The target was an ATPase with chaperone activity from Burkholderiales, possibly a single domain of it: MDGEDQQTEIPPSFLALYADARQRLREPLAVVRQRYELCEDLAQLLTGQALALSQGGSVGDQEVLQRCLAGLRSADSGLSGDEAGWTVQRLAELLGWGWIETGTRAD

The starting binder was a nanobody of 117 residues: EVQLVESGGGLVQPGRSLTLSCAASGSTFPNNIRGWYRQAPGKQRELVAAIDDGKILYADSVKGRFTISRDNAKNSIYLQMNSLRPEDTALYYCARFELGPYLTIYWGQGTQVTVSS

Computed backbone of the complex, before any changes:
Amino acid sequence: MDGEDQQTEIPPSFLALYADARQRLREPLAVVRQRYELCEDLAQLLTGQALALSQGGSVGDQEVLQRCLAGLRSADSGLSGDEAGWTVQRLAELLGWGWIETGTRAD
Amino acid sequence: EVQLVESGGGLVQPGRSLTLSCAASGSTFPNNIRGWYRQAPGKQRELVAAIDDGKILYADSVKGRFTISRDNAKNSIYLQMNSLRPEDTALYYCARFELGPYLTIYWGQGTQVTVSS
Repeated sequence: MDGEDQQTEIPPSFLALYADARQRLREPLAVVRQRYELCEDLAQLLTGQALALSQGGSVGDQEVLQRCLAGLRSADSGLSGDEAGWTVQRLAELLGWGWIETGTRAD
Repeated sequence: EVQLVESGGGLVQPGRSLTLSCAASGSTFPNNIRGWYRQAPGKQRELVAAIDDGKILYADSVKGRFTISRDNAKNSIYLQMNSLRPEDTALYYCARFELGPYLTIYWGQGTQVTVSS
């Protein structure tokens, strides 16, 4: 059917950023939705620059994404580290790129 | 070297409007993402609005009240702030996102906006 685009569902991957080990949200759902929409919008905003840099031919897709991740994880981006990671993953999905995050995602 | 200079801040009464301006110089400058952040005393800096060529982002707290715009001929962005509230009081920073060896955020020095009766 067409259930994929009928609700403004927050993706499970984003909900997980705000869930504890018992899957309870640390913030009200309305707050989490606002953060999700911000991160989604930022990912879409970055697609133009990311694509242009990749099409310049000297920087591969993975390096472009790593540059975005490093910048968004800086202290003043307005995103938490987990939100920055999600945003770059979403950017990769929007561009059709594979993404292998290097560094300490977890364990 | 990129320099960002904000202007237009001031003291205003609640419900009034201000327009902030930010001029950029010193770099290749088409099609970079530009934006506004703000930082209230004791709080983290937060993204307020950002603009690329065809896309605009606003924080929920300012949607419907603030408008970002861009004048490429002047290398400038603007933030029209309507219906100002005391919680909008902050140091407002112009920002430019540049995707070079790292995604770098360049900052201006900030312009103070104080909303008080």

The site comprised two helical stretches of the target, Q34 to L53 and V64 to L72, and a loop containing D76 and S77. It mixed leucines with polar residues such as Q44, Q49 and R67. The nanobody met it with all three complementarity-determining regions (CDRs) and part of its framework. Numbering is sequential along each chain and follows no antibody scheme.

All structures and binding effects described here were computed, and confirming them would take experiments. Each candidate was made from and compared with the baseline, the best design up to that point.

The first candidate carried I33W in CDR1, where the isoleucine rested against target L45, L46 and Q49. The predicted effect was negative. No reliable bound arrangement emerged, which suggested that the bulky indole ring did not fit the space the isoleucine had filled.

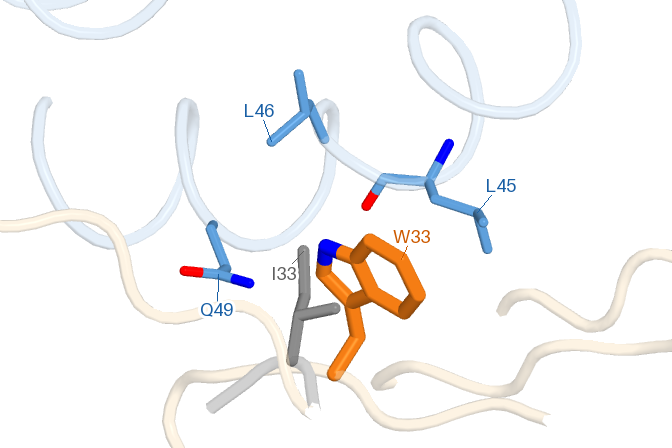
Binder substitution I33W is shown with target L45, L46 and Q49, with the old side chain gray, the new one orange and the target residues blue. Throughout, dashed lines are the polar contacts of just the one model drawn; the description keeps to bonds found in a majority of the models.

K55E reversed the charge of a CDR2 lysine that donated a hydrogen bond to the backbone of target Q44. Predicted binding was essentially unchanged, and the baseline stood. The glutamate only grazed target Q44 and L45, and binder Y102 lost its contact with target A70. The lysine's hydrogen bond apparently contributed little.

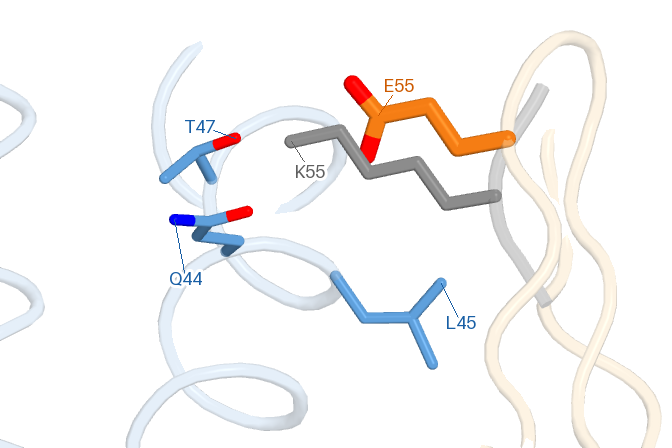
K55E is shown with target Q44, L45 and T47.

L57Y+P101A changed a CDR2 leucine lying against target D41 and L42 and a CDR3 proline that brushed target R67. The predicted effect was neutral, and neither substitution was kept. The tyrosine lay against target D41 and L45, the alanine backbone formed a hydrogen bond to target R67, and binder Y102 left target A70. These exchanges may have offset one another.

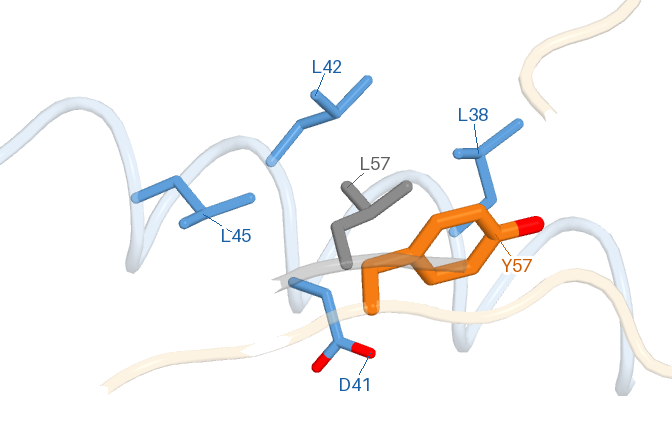
L57Y is shown with target L38, D41, L42 and L45.

N32S shortened a CDR1 asparagine that made only marginal contact with target Q49. The prediction hardly moved, so the asparagine stayed. Serine was just as peripheral to Q49, and binder Y102 again came away from target A70. Neither short side chain seemed to engage the target enough to matter.

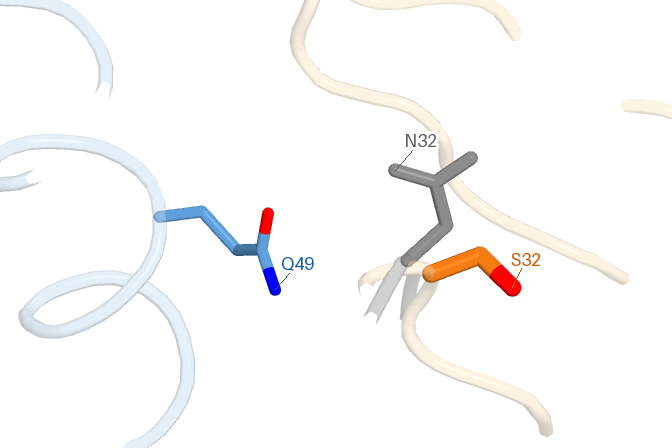
N32S is shown with target Q49.

D52R replaced a CDR2 aspartate that sat against target L45. The result was a predicted gain, and this candidate became the baseline. The arginine lay over target G48, while in CDR1 both N32 and the I33 backbone gained hydrogen bonds to target Q49, against which N32 now also packed. Binder Y102 lost target A70. Glycine leaves an open patch on a helix, and a long side chain covering it may have helped seat the neighboring CDR1.

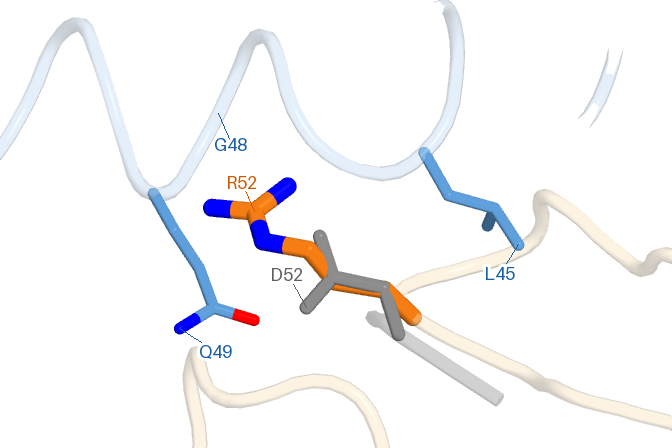
D52R is shown with target L45, G48 and Q49.

N32Q added a methylene group to the asparagine that now touched and hydrogen-bonded to target Q49. The predicted effect was positive, and the substitution was carried forward with D52R. Glutamine stayed against Q49 without the hydrogen bond, and binder R52 gained one to the backbone of target Q44. The extra reach may have let CDR1 and CDR2 settle more comfortably along the helix.

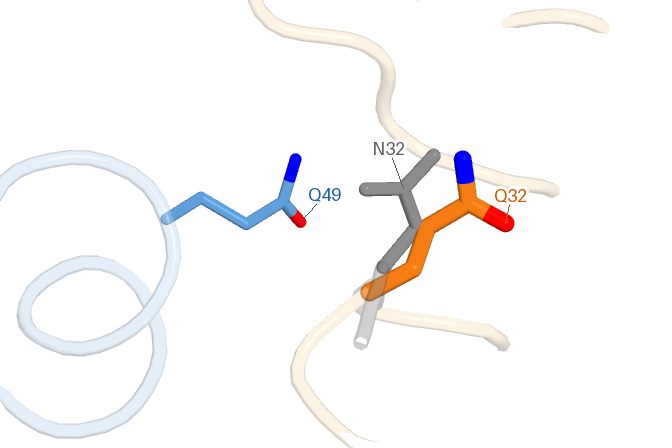
N32Q is shown with target Q49.

F97Q+L103N made two hydrophobic CDR3 residues polar. F97 contacted target L42, with a backbone hydrogen bond to target Q49. L103 nestled among target L46, C68 and L72, with its backbone bonded to that of target R67. The predicted loss was large, and the candidate could not be placed on the target with confidence. Burying amides among nonpolar side chains was probably costly, although the share of each substitution could not be separated.

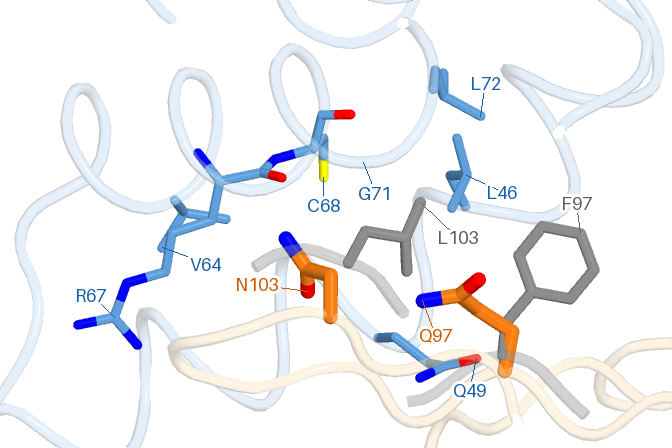
F97Q+L103N is shown superimposed on the baseline's pose, with target L46, Q49, V64, R67, C68, G71 and L72.

K55F put an aromatic ring in place of the CDR2 lysine, which by now only skimmed target Q44 and L45. A predicted loss followed. The ring made equally little contact, while target Q49 lost both its packing with binder Q32 and its hydrogen bond to the binder's I33 backbone. The substitution seemed to disturb CDR1 and offer nothing in return.

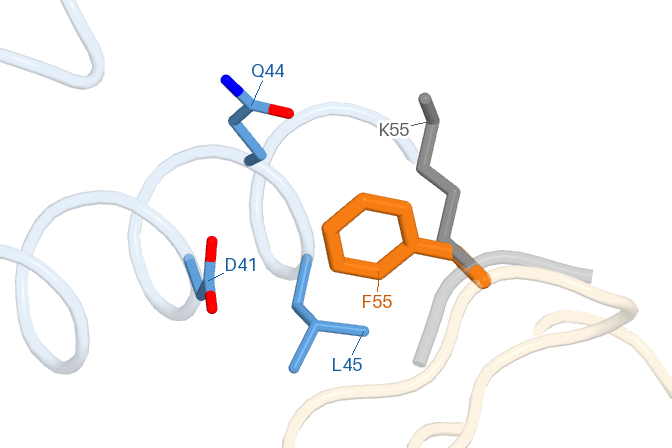
K55F is shown with target D41, Q44 and L45.

I33F altered the CDR1 isoleucine that lay against target L45 and L46 and bonded through its backbone to target Q49. The predicted effect was strongly negative, with no dependable model of the complex. Together with I33W, this suggested that hydrophobicity alone was insufficient here and that the side chain also had to be compact.

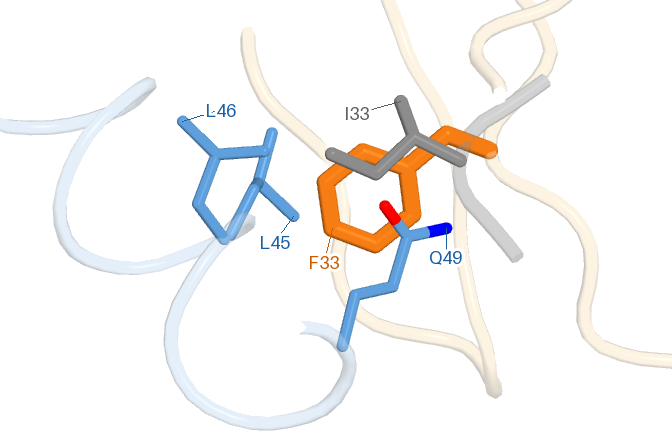
I33F is shown with target L45, L46 and Q49.

L99T changed a CDR3 leucine that bridged the helical stretches, touching target Q49, L53, R67 and C68. It brought a large predicted loss. Threonine retained only Q49, which now packed against binder I33 instead of Q32. The shorter, more polar side chain was probably unable to span the two helices.

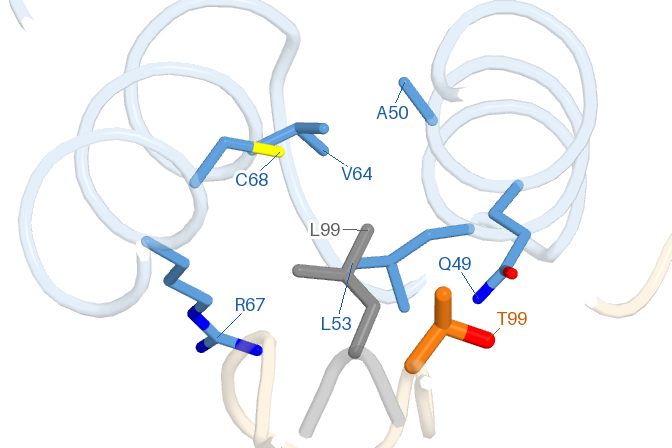
L99T is shown with target Q49, A50, L53, V64, R67 and C68.

F97L removed the CDR3 ring that contacted target L42, at a position whose backbone bonded to target Q49. The predicted effect was negative. Leucine kept the hydrogen bond but no longer reached L42. Target Q49 traded its contacts with binder Q32 and I33 for new ones with N31 and the L99 backbone, and binder R52 left target G48. The ring's reach may therefore have helped position all three loops.

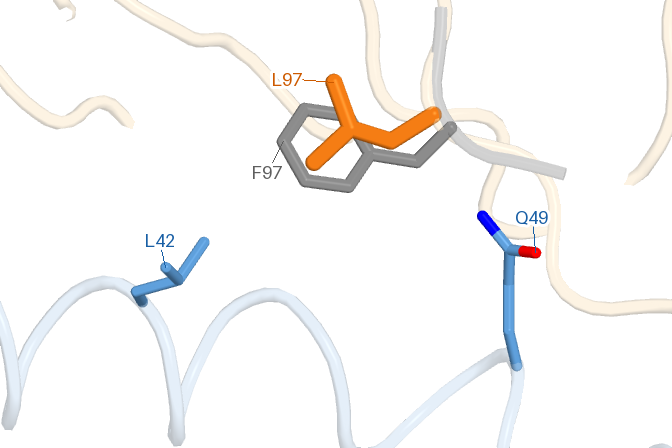
F97L is shown with target L42 and Q49.

E98S removed a negative charge from a CDR3 position that scarcely met target Q49. There was no appreciable predicted change, and the glutamate was retained. Serine made the same faint contact, suggesting that this side chain mattered little despite lying between binder F97 and L99.

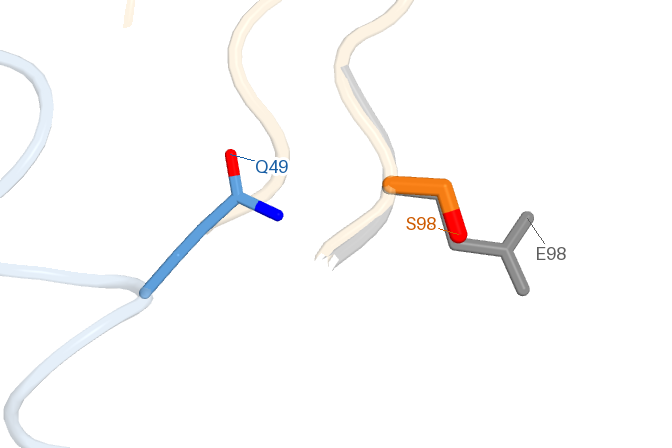
E98S is shown with target Q49.

I56T exchanged a CDR2 isoleucine, only lightly in contact with target L45, for a smaller polar residue that is likewise beta-branched. This gave a predicted gain, and I56T joined the baseline. Threonine touched L45 just as lightly, so the contacts did not explain the improvement.

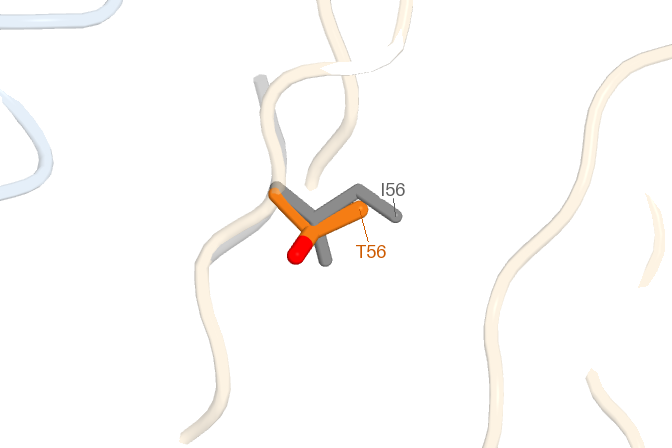
I56T is shown with no target residue near enough to be drawn.

Q32S+G100E shortened the CDR1 glutamine resting on target Q49 and added a side chain to a CDR3 glycine whose backbone bonded to target R67. The predicted effect was strongly negative. Serine only grazed Q49, and glutamate hardly met target L53 and R67, forming no salt bridge. R67 engaged binder P101 and Y102 in place of L99 and G100, binder L103 gained target G71, and binder N31 lost a contact with target G48. Glycine's backbone freedom may have mattered to CDR3, but either substitution could have caused the loss.

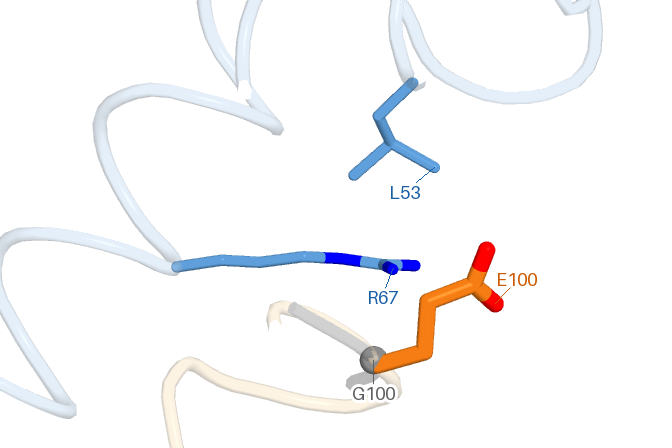
G100E is shown with target L53 and R67.

K55R+Y102K changed the CDR2 lysine, then just brushing target L45, and the CDR3 tyrosine, which in this baseline again lay on target A70. The predicted effect was positive, and both substitutions were adopted. Arginine packed along target Q44 and L45, whereas the new lysine only skirted target R67, A70 and G71, and binder L103 lost target C68. The closer fit of arginine was a plausible cause, but neither substitution was tested alone.

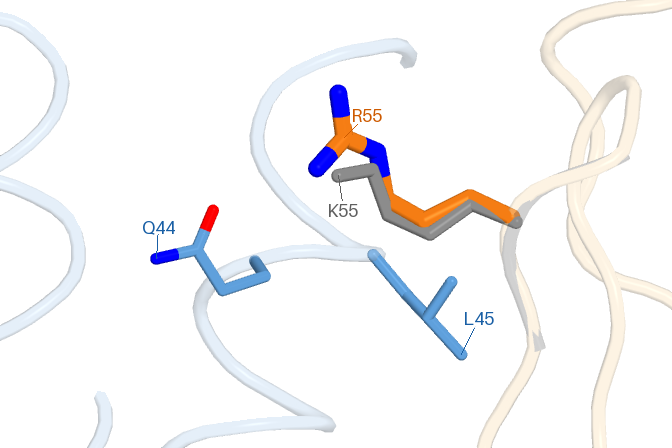
K55R is shown with target Q44 and L45.

R52I replaced the CDR2 arginine, which now covered target L45 and G48 and hydrogen-bonded to target T47. The outcome was a predicted loss. Isoleucine held only L45, and binder N31 also parted from G48. Like the original aspartate, it appeared too short to cover the glycine patch.

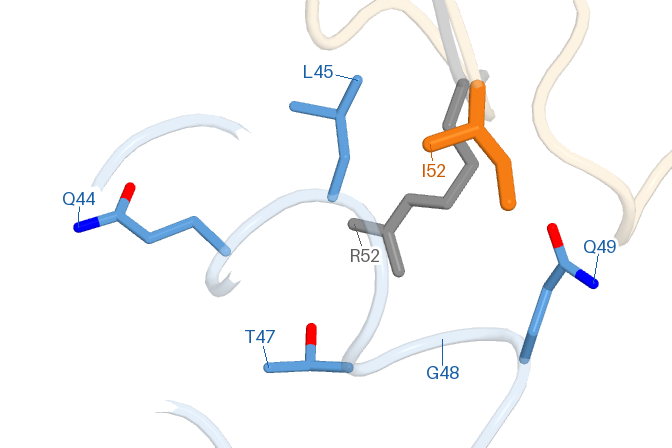
R52I is shown with target Q44, L45, T47, G48 and Q49.

R52Y placed an aromatic residue where the same arginine met target L45, T47 and G48. Predicted binding stayed about level, and arginine was kept. Tyrosine lay over target G48 and Q49, and binder I33 gained packing on Q49, while binder N31, Q32 and F97 lost theirs on target G48, Q49 and L42, respectively. Across the residues tried at this position, reaching G48 seemed to matter more than positive charge.

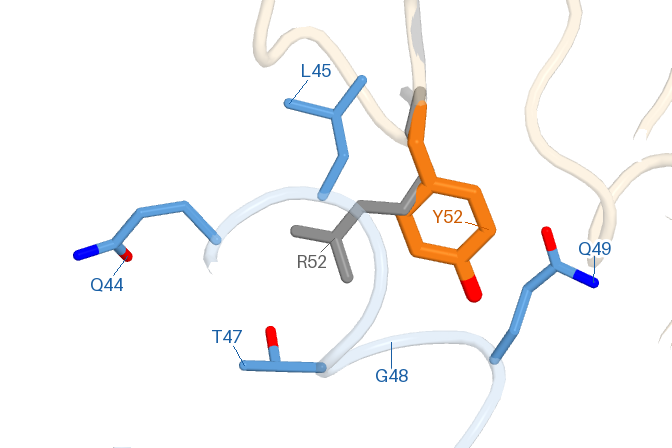
R52Y is shown with target Q44, L45, T47, G48 and Q49.

The best design overall was N32Q+D52R+K55R+I56T+Y102K, which had a confidently modelled interface and a large predicted gain over the start. Its sequence was: EVQLVESGGGLVQPGRSLTLSCAASGSTFPNQIRGWYRQAPGKQRELVAAIRDGRTLYADSVKGRFTISRDNAKNSIYLQMNSLRPEDTALYYCARFELGPKLTIYWGQGTQVTVSS

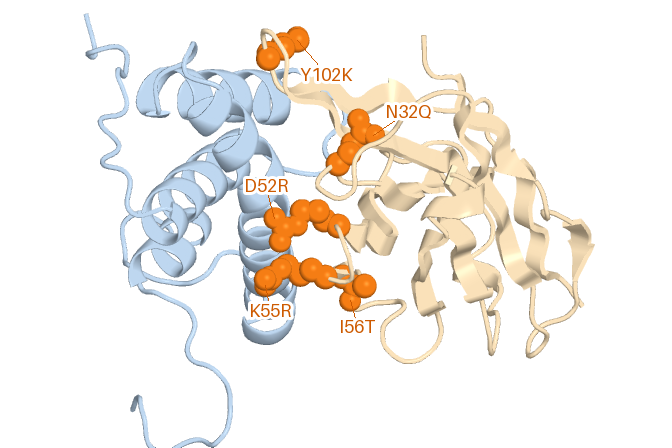
The whole final complex is shown with the target pale blue, the binder pale orange and the side chains that differ from the start as orange spheres.

The predictions favored a binder that preserved its hydrophobic contacts with the helices: a compact isoleucine at position 33 against target L45 and L46, phenylalanine at 97 reaching target L42, and leucine at 99 spanning target L53 and C68. Binder L103 and G100 also seemed worth keeping, though each was changed only in a pair. Backbone hydrogen bonds to target Q49 and R67 accompanied this core. Framework contacts, including those of binder Y37 and W107 with the target loop, went untested.

The predicted gains came from around the core. They favored a long side chain at binder position 52 to cover target G48, either arginine or tyrosine, along with glutamine at 32 beside target Q49, threonine at 56, and arginine at 55 together with lysine at 102. The predictions argued against aromatic rings at 33, phenylalanine at 55, short side chains at 52, and smaller or more polar replacements for the hydrophobic anchors of CDR3.